Mutating a minibinder against KstR2

The target was the HTH-type transcriptional repressor KstR2: MARPKSASHDLKREAILDVAAQCFAQQSYPSASMNDIAVACGTSKARLYHYYEGKEAILFDLLDRYTQHLLALVGETEARAQRRNLSEVEALHELIRVFLTEYENSATRHVSLLADTKFLSPPQFEHIRKRQRDVVAAFTRFLKRAYPARVTKVNETAVTMMLFGMINWTFTWLRPGGPLSYSAFAEEVVAMVEHGLGSPLGHDGPSDSPSDSPSDGAGA

The starting minibinder was: DDDDEEEEEQFRLIRAAVKAQVAAFRAYVLSNYGDKIRGGDDKAREEARKLVRRFFDHLRTFFSFFLPDDDYKRLGEALDEWERELLELLESL

Backbone model:
């Protein structure tokens, strides 16, 4: 009987990558060893080397698969929005929900993306960087399509950064199983985005210059 | 000329958006660690300092993905100052 081909092998690799991401998060990448990963997987170091030549290969496969998956989520959301005739606003809101669901499921991989990408070789780093640039650019495109009167050439990067500021740090501010779920938080983000960008800026009605003076007191 | 003014306004807006993130993080750190540190809990102080360093490292990595080199250097100078200020605050509590 032919052995199970790539599906069983990929399932084993995915399990190794989840364990490895936890090891890197707990110990830092430089301190984690192939032996630490093997112990955490419940396997021998020799069996781990059957799948990966070293922890560098593990890190790259981890980040390569994760960033490819993030890009695939963008494409899947675009295709679903077209099939269901979603408005541009609805498509953006769906993208936010899909990403927060993914962050809930993949928090340790995302932490590794932020903490460990710098340890890749230069060509591998640039490969991961390009995928992340493409994900961010997709959010900018969805924002511009959804709110073309409010998202302009001048502010689009800042608006995109504000959105990522709300969603990127959920592993710091949300606890899995806490009183605010990731899905409930996604609805708060959607509401803030719609309230902040979904209306035109105020009319050019009368203004008193002194009463409209901007505040300088923003804290750091 | 007009392109230079637009690029400077873009950078000012990016900087403001990032400063808001840092301010929210500062509030989070003080809310979760402030009383323990004021009470002399050296373990809590060290945990908070590690969290601060990690947050700023993650932020630098995120911006390295898509900011031009000039903007990244300018933002990095602000991030270094904000990180230093927060670490000093944690020492002074």

All structures and binding effects here were computed with a model, not measured.

The first design, His58Thr + Phe65Met, showed a large decrease in predicted binding. The binder's His58 had rested against the target's Leu114, Ala115 and Trp169, and its Phe65 against the target's Arg129 and Gln132. Both rings were gone, but the model could not place the variant reliably, so neither loss could be singled out. The starting sequence remained the best design so far.

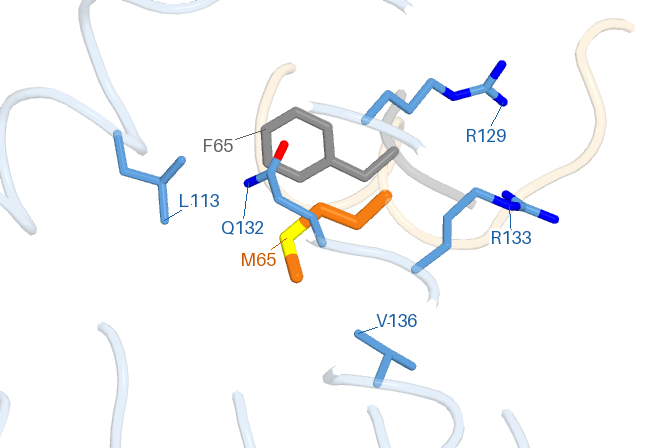
Phe65Met near Arg129, Gln132 and Arg133, with the old side chain in gray, the new one in orange and target residues in blue. These views use one predicted model apiece and draw its polar contacts as dashes; the text counts only contacts that most of the models share.

The takeaway for Leu59Val + Phe62Ser was that predicted binding held steady. The shorter valine lost the target's Trp169, and serine left its Val136, Met161 and Phe164, only grazing Leu114 and Asn168. The binder's Ile14 and Phe66 picked up Met161 and Phe164, respectively, which may have compensated. The pair was not kept.

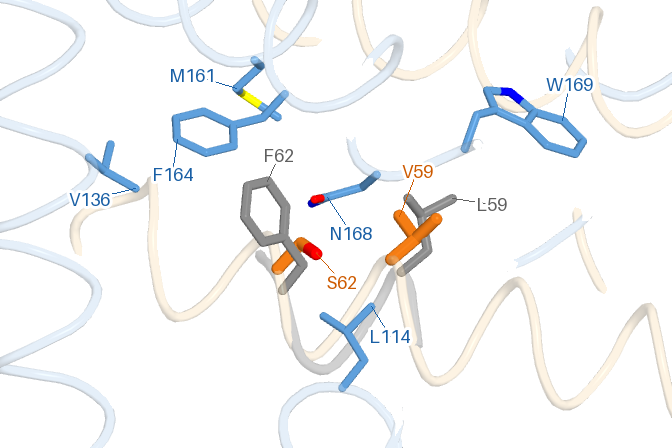
Phe62Ser + Leu59Val among the target's Val136, Met161, Phe164 and Trp169.

Against Gln21Ser + Phe65Met, the best design so far was predicted to be much the better binder. Gln21, on the binder's first helix, had hydrogen-bonded to the target's Trp169 and Met161 backbone. Serine is probably too short to bridge them, although the uncertain pose and the second mutation left the cause open.

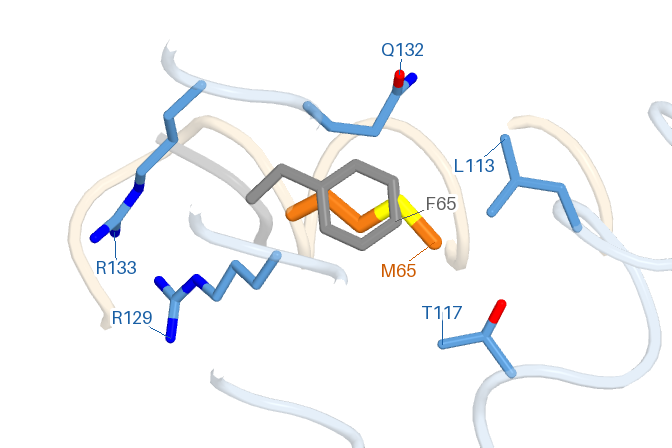
Phe65Met beside the target's Leu113, Arg129 and Gln132.

The modelled grip of Phe55Leu + Phe66Lys loosened greatly, with no dependable pose. Phe55 had touched the target's Trp169, while Phe66 lay against its Arg133, Val136 and Met161. A positive charge between greasy side chains and an arginine was a plausible liability.

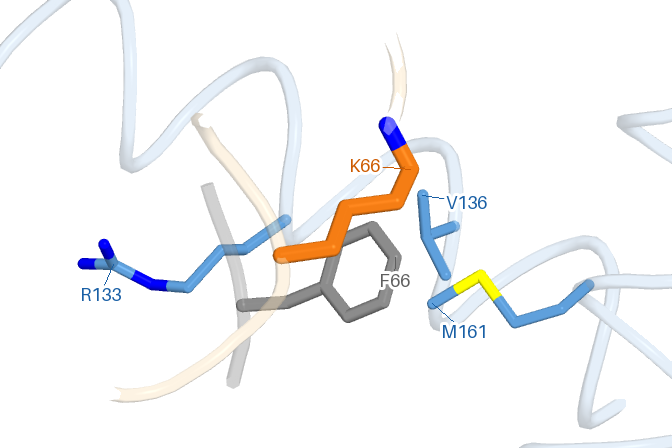
Phe66Lys beside the target's Arg133, Val136 and Met161.

Arg26Met + Phe62Tyr made no real change to predicted binding and was set aside. Position 26 had no lasting target contact in either form. Tyrosine kept the target's Phe164, traded Val136 and Met161 for Leu114 and Asn168, and hydrogen-bonded to Asn168. Its hydroxyl thus found a partner without a net benefit.

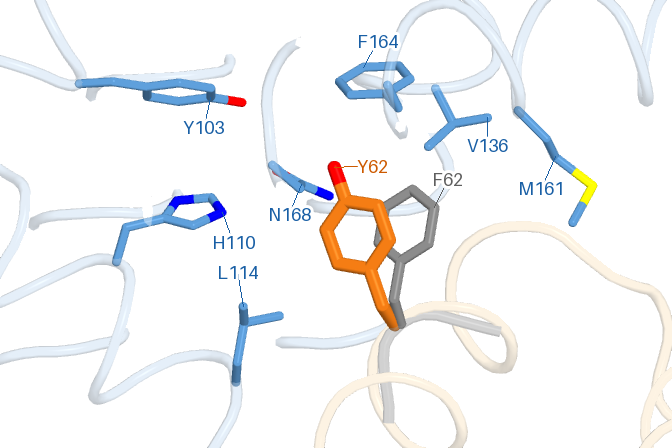
Phe62Tyr near the target's Leu114, Phe164 and Asn168.

For Ala24Leu + Arg26Trp, the verdict was that predicted binding deteriorated. Ala24 had sat against the target's Trp173, whereas Arg26 lay outside the interface. Leucine may have crowded a space suited to a methyl group, but no trustworthy pose emerged to show it.

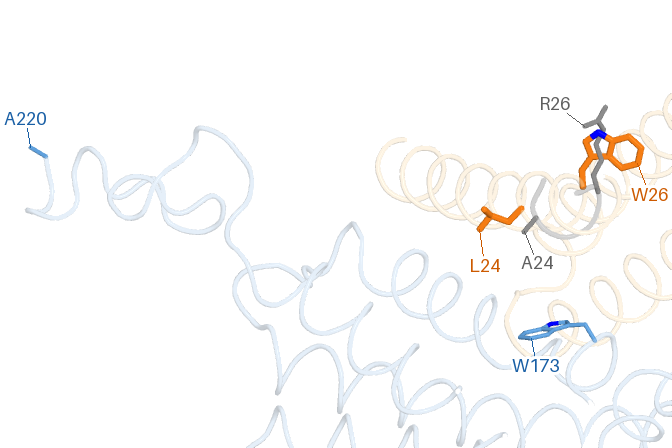
Ala24Leu + Arg26Trp with the target's Trp173.

Glu6Gln was predicted to match the best design so far, and was not adopted. Removing the charge broke a salt bridge to Lys153 in a target loop, while the similarly shaped glutamine still touched Val154. That salt bridge apparently contributed little, as is common where water competes for charges.

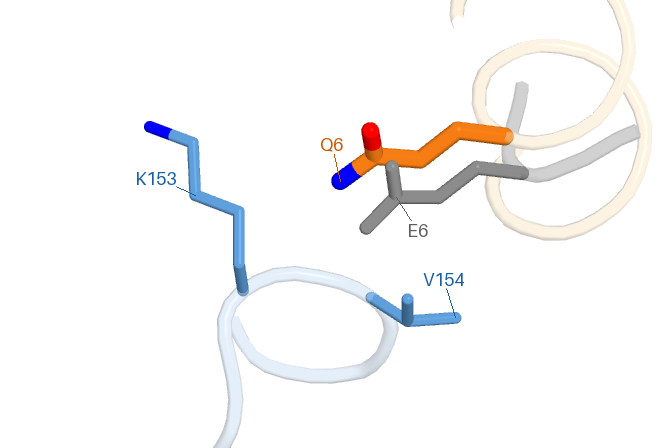
Glu6Gln beside the target's Lys153 and Val154.

The computed hold of His58Ser + Leu59Asn weakened. Serine kept the target's Leu114 and Trp169 but lost Ala115, and asparagine still touched Trp169. The binder's first helix also lost contacts with the target's Val154 and Ala158. Two small polar side chains may have covered this largely nonpolar surface less well.

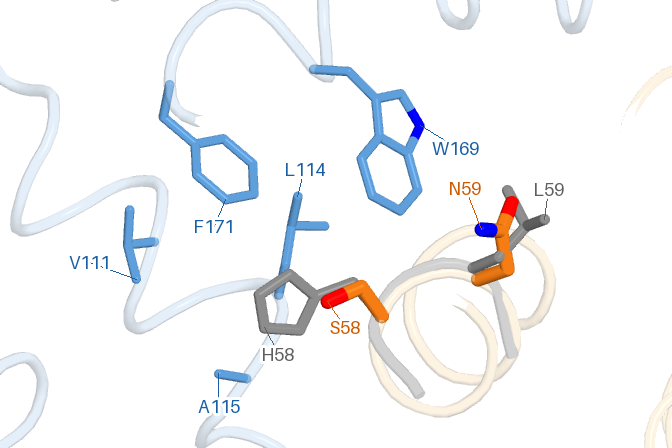
His58Ser + Leu59Asn near the target's Leu114, Ala115 and Trp169.

Gln10Leu + Tyr28Met decreased predicted binding and left the pose uncertain. Gln10 had touched the target's Val154. Tyr28 had lain against its Thr172 and Trp173 and hydrogen-bonded to the Thr172 backbone. Methionine offers neither the ring nor the hydroxyl, a possible reason for the loss.

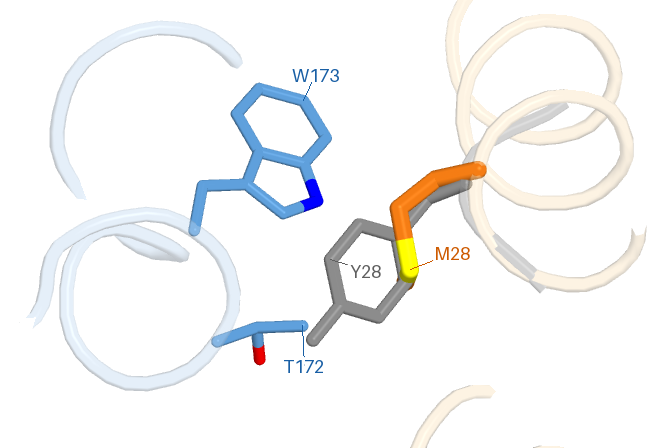
Tyr28Met, laid onto the earlier design's pose, beside the target's Thr172 and Trp173.

With Leu13Ile + Phe63Leu, predicted binding stayed level, so neither was carried forward. Isoleucine kept the target's Val154 but not Asn155, and leucine took over the contact with Met161. Both sites seemed to accept another hydrophobic shape.

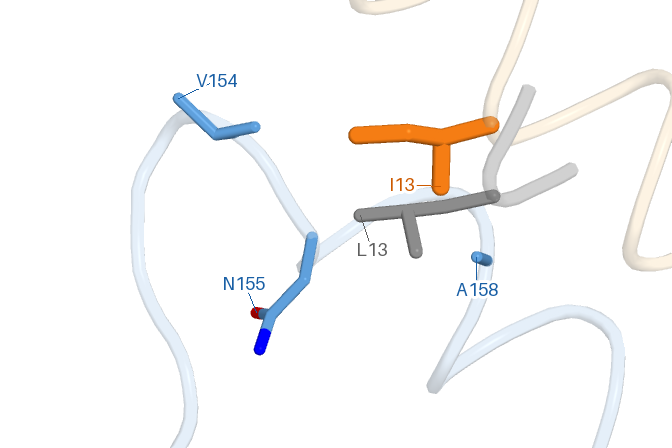
Leu13Ile near the target's Val154, Asn155 and Ala158.

Leu59Asn + Phe66Pro fell far short of the best design so far in predicted binding, and could not be placed with confidence. Leu59 had touched the target's Trp169, and Phe66 had covered its Val136 and Met161. Proline restricts the backbone, so it may also have disturbed the neighboring Ser64 and Phe65, whose backbones hydrogen-bonded to the target's Arg129.

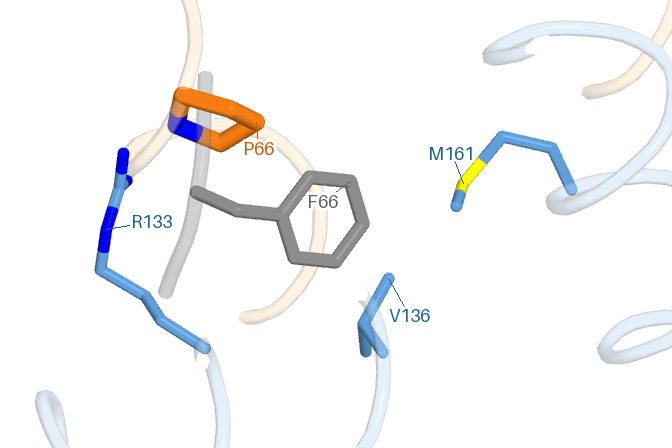
Phe66Pro, laid onto the earlier design's pose, by the target's Arg133, Val136 and Met161.

The modelled grip of Gln21Arg loosened sharply, and its pose was unreliable. This mutation came alone, so it implicated position 21 directly. Glutamine had fitted against the target's Gly165 while bonding to Met161 and Trp169. Together with the serine design, this suggested a site needing a neutral polar group of just that reach.

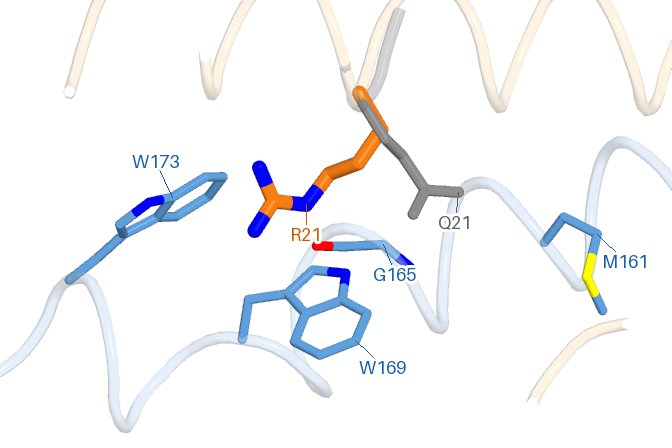
Gln21Arg, laid onto the earlier design's pose, near the target's Met161, Gly165 and Trp169.

Phe65Met + Phe66Val increased predicted binding and became the best design so far. Flexible methionine kept the old contacts and also reached the target's Phe125. Compact valine retained its Val136 and Met161, exchanging Arg133 for Gln132. The binder's Leu67 backbone now hydrogen-bonded to the target's Arg133, and its Asp69 formed a salt bridge with Arg129. Since Phe65Met had appeared in two poor designs, its effect probably depended on its companions; slimming both neighbors may have let the end of the second helix settle.

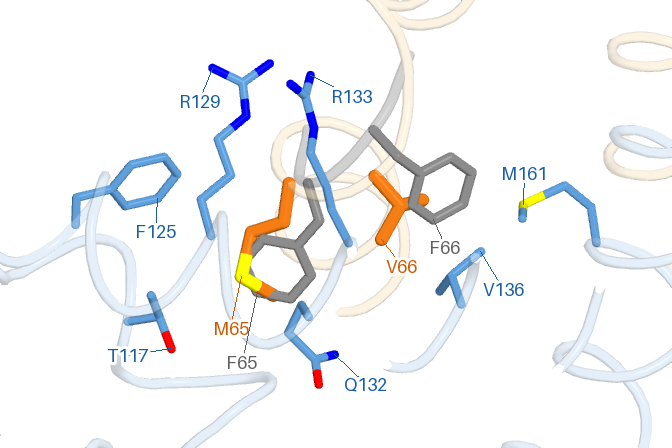
Phe65Met + Phe66Val among the target's Phe125, Arg129, Gln132, Val136 and Met161.

The takeaway for Phe55Leu + Leu59Lys was that predicted binding improved, and both were kept. In the best design so far, neither position had been touching the target consistently; now both met its Trp169. Lysine's long carbon chain can lie along an aromatic ring while its charge stays in water. This also cast suspicion on Phe66Lys in the earlier Phe55Leu design.

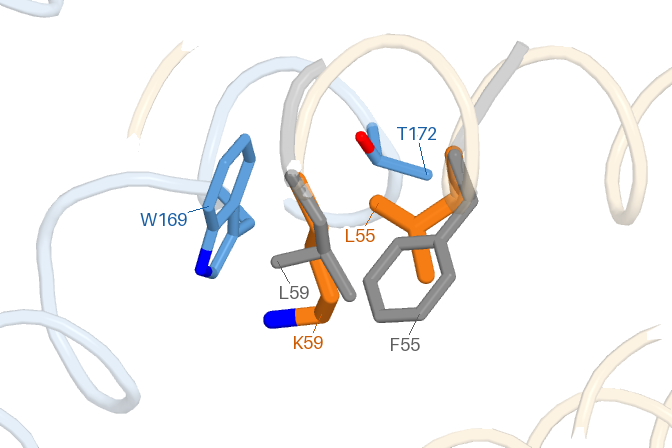
Phe55Leu + Leu59Lys near the target's Trp169 and Thr172.

The best design so far was predicted to outperform Lys59Tyr + Asp69Trp. Tyrosine still touched the target's Trp169, but the binder's new tryptophan found no stable partner. Losing the salt bridge from Asp69 to the target's Arg129 was the most visible cost and a likely contributor.

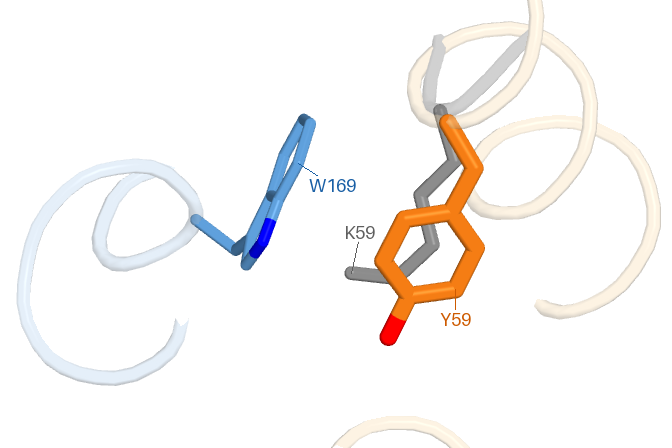
Lys59Tyr beside the target's Trp169.

The computed hold of Leu13Pro + Phe62Gly weakened greatly, with no credible pose. Leu13 had touched the target's Val154 and Asn155, and Phe62 its Leu114, Val136, Phe164 and Trp169. Serine had been tolerated at 62 earlier, so losing the ring was not clearly enough. Proline and glycine both destabilize helices, and each landed in one.

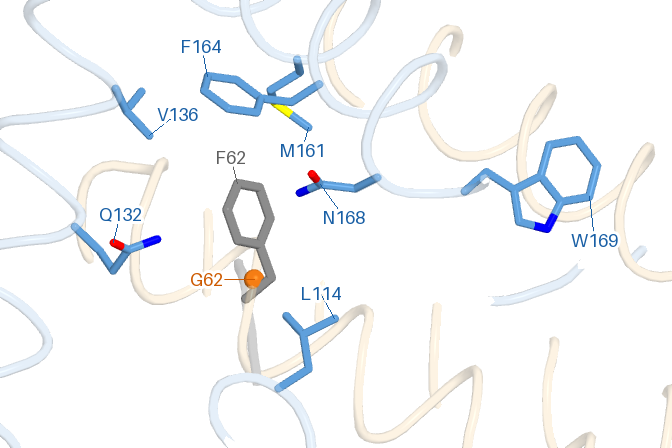
Phe62Gly among the target's Leu114, Val136, Phe164 and Trp169.

Lys19Leu + Met65Glu produced a large drop in predicted binding. Position 19 stayed clear of the target. Glutamate hydrogen-bonded to the target's Thr117 and Gln132 and still touched Phe125, but no longer lay along Arg129. The binder's Asp57 also lost a salt bridge to the target's Lys118. The new hydrogen bonds may not have repaid the cost of partly burying a charge.

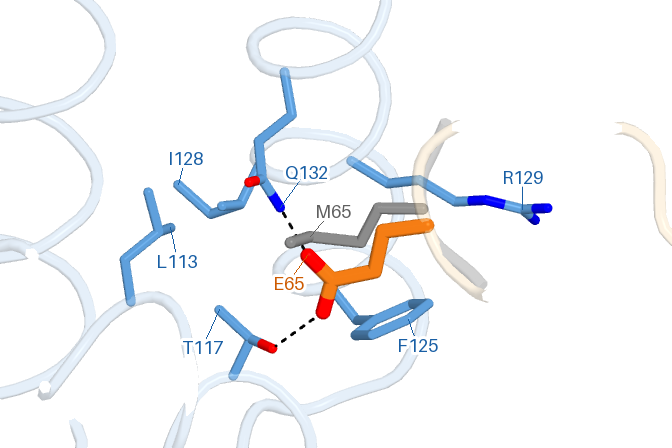
Met65Glu near the target's Thr117, Phe125, Arg129 and Gln132.

For His58Thr alone, the verdict was improved predicted binding, and it was kept. Threonine retained the target's Leu114 and Ala115, gave up Phe171 and hydrogen-bonded to Trp169, although the binder's Thr61 lost its bond to the Leu114 backbone. A methyl group beside a hydroxyl seemed to suit this mixed site. The same mutation had fared badly in the first design, so the surrounding sequence evidently mattered.

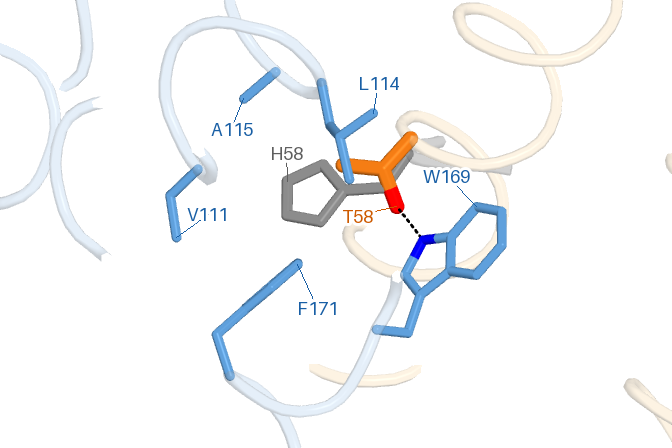
His58Thr near the target's Leu114, Ala115 and Trp169.

The best design overall carried Phe55Leu + His58Thr + Leu59Lys + Phe65Met + Phe66Val. It had a confidently modelled interface and far better predicted binding than the start: DDDDEEEEEQFRLIRAAVKAQVAAFRAYVLSNYGDKIRGGDDKAREEARKLVRRLFDTKRTFFSMVLPDDDYKRLGEALDEWERELLELLESL

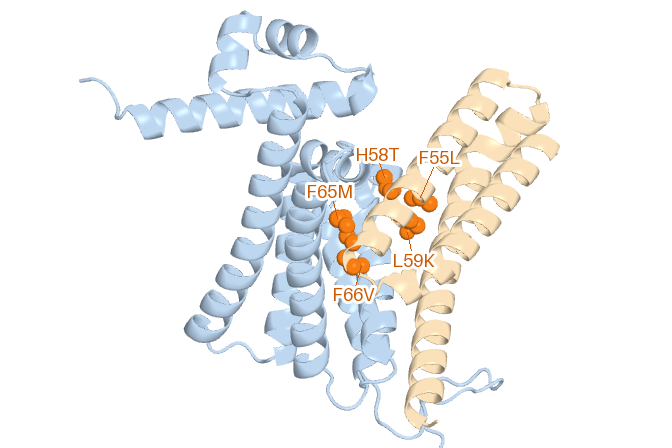
The final complex, with the target in pale blue, the binder in pale orange and the changed side chains as orange spheres.

Against this target, the predictions favored keeping the binder's Gln21 at the Met161 backbone, along with a small residue at 24 and Tyr28 near Thr172 and Trp173. Around the target's Trp169, they favored Leu55, Thr58 and Lys59. Near its Phe125, Val136 and Met161, they favored the uncharged, hydrophobic Met65 and Val66, with Asp69 pairing with Arg129. Phe62 made broad contact but, like positions 6, 13 and 63, tolerated some substitution.

The predictions disfavored arginine at 21 and, less certainly because those mutations came in pairs, charges at 65 or 66, loss of Asp69, and proline or glycine in the binding helices. They also rewarded retesting a mutation once the sequence around it had changed.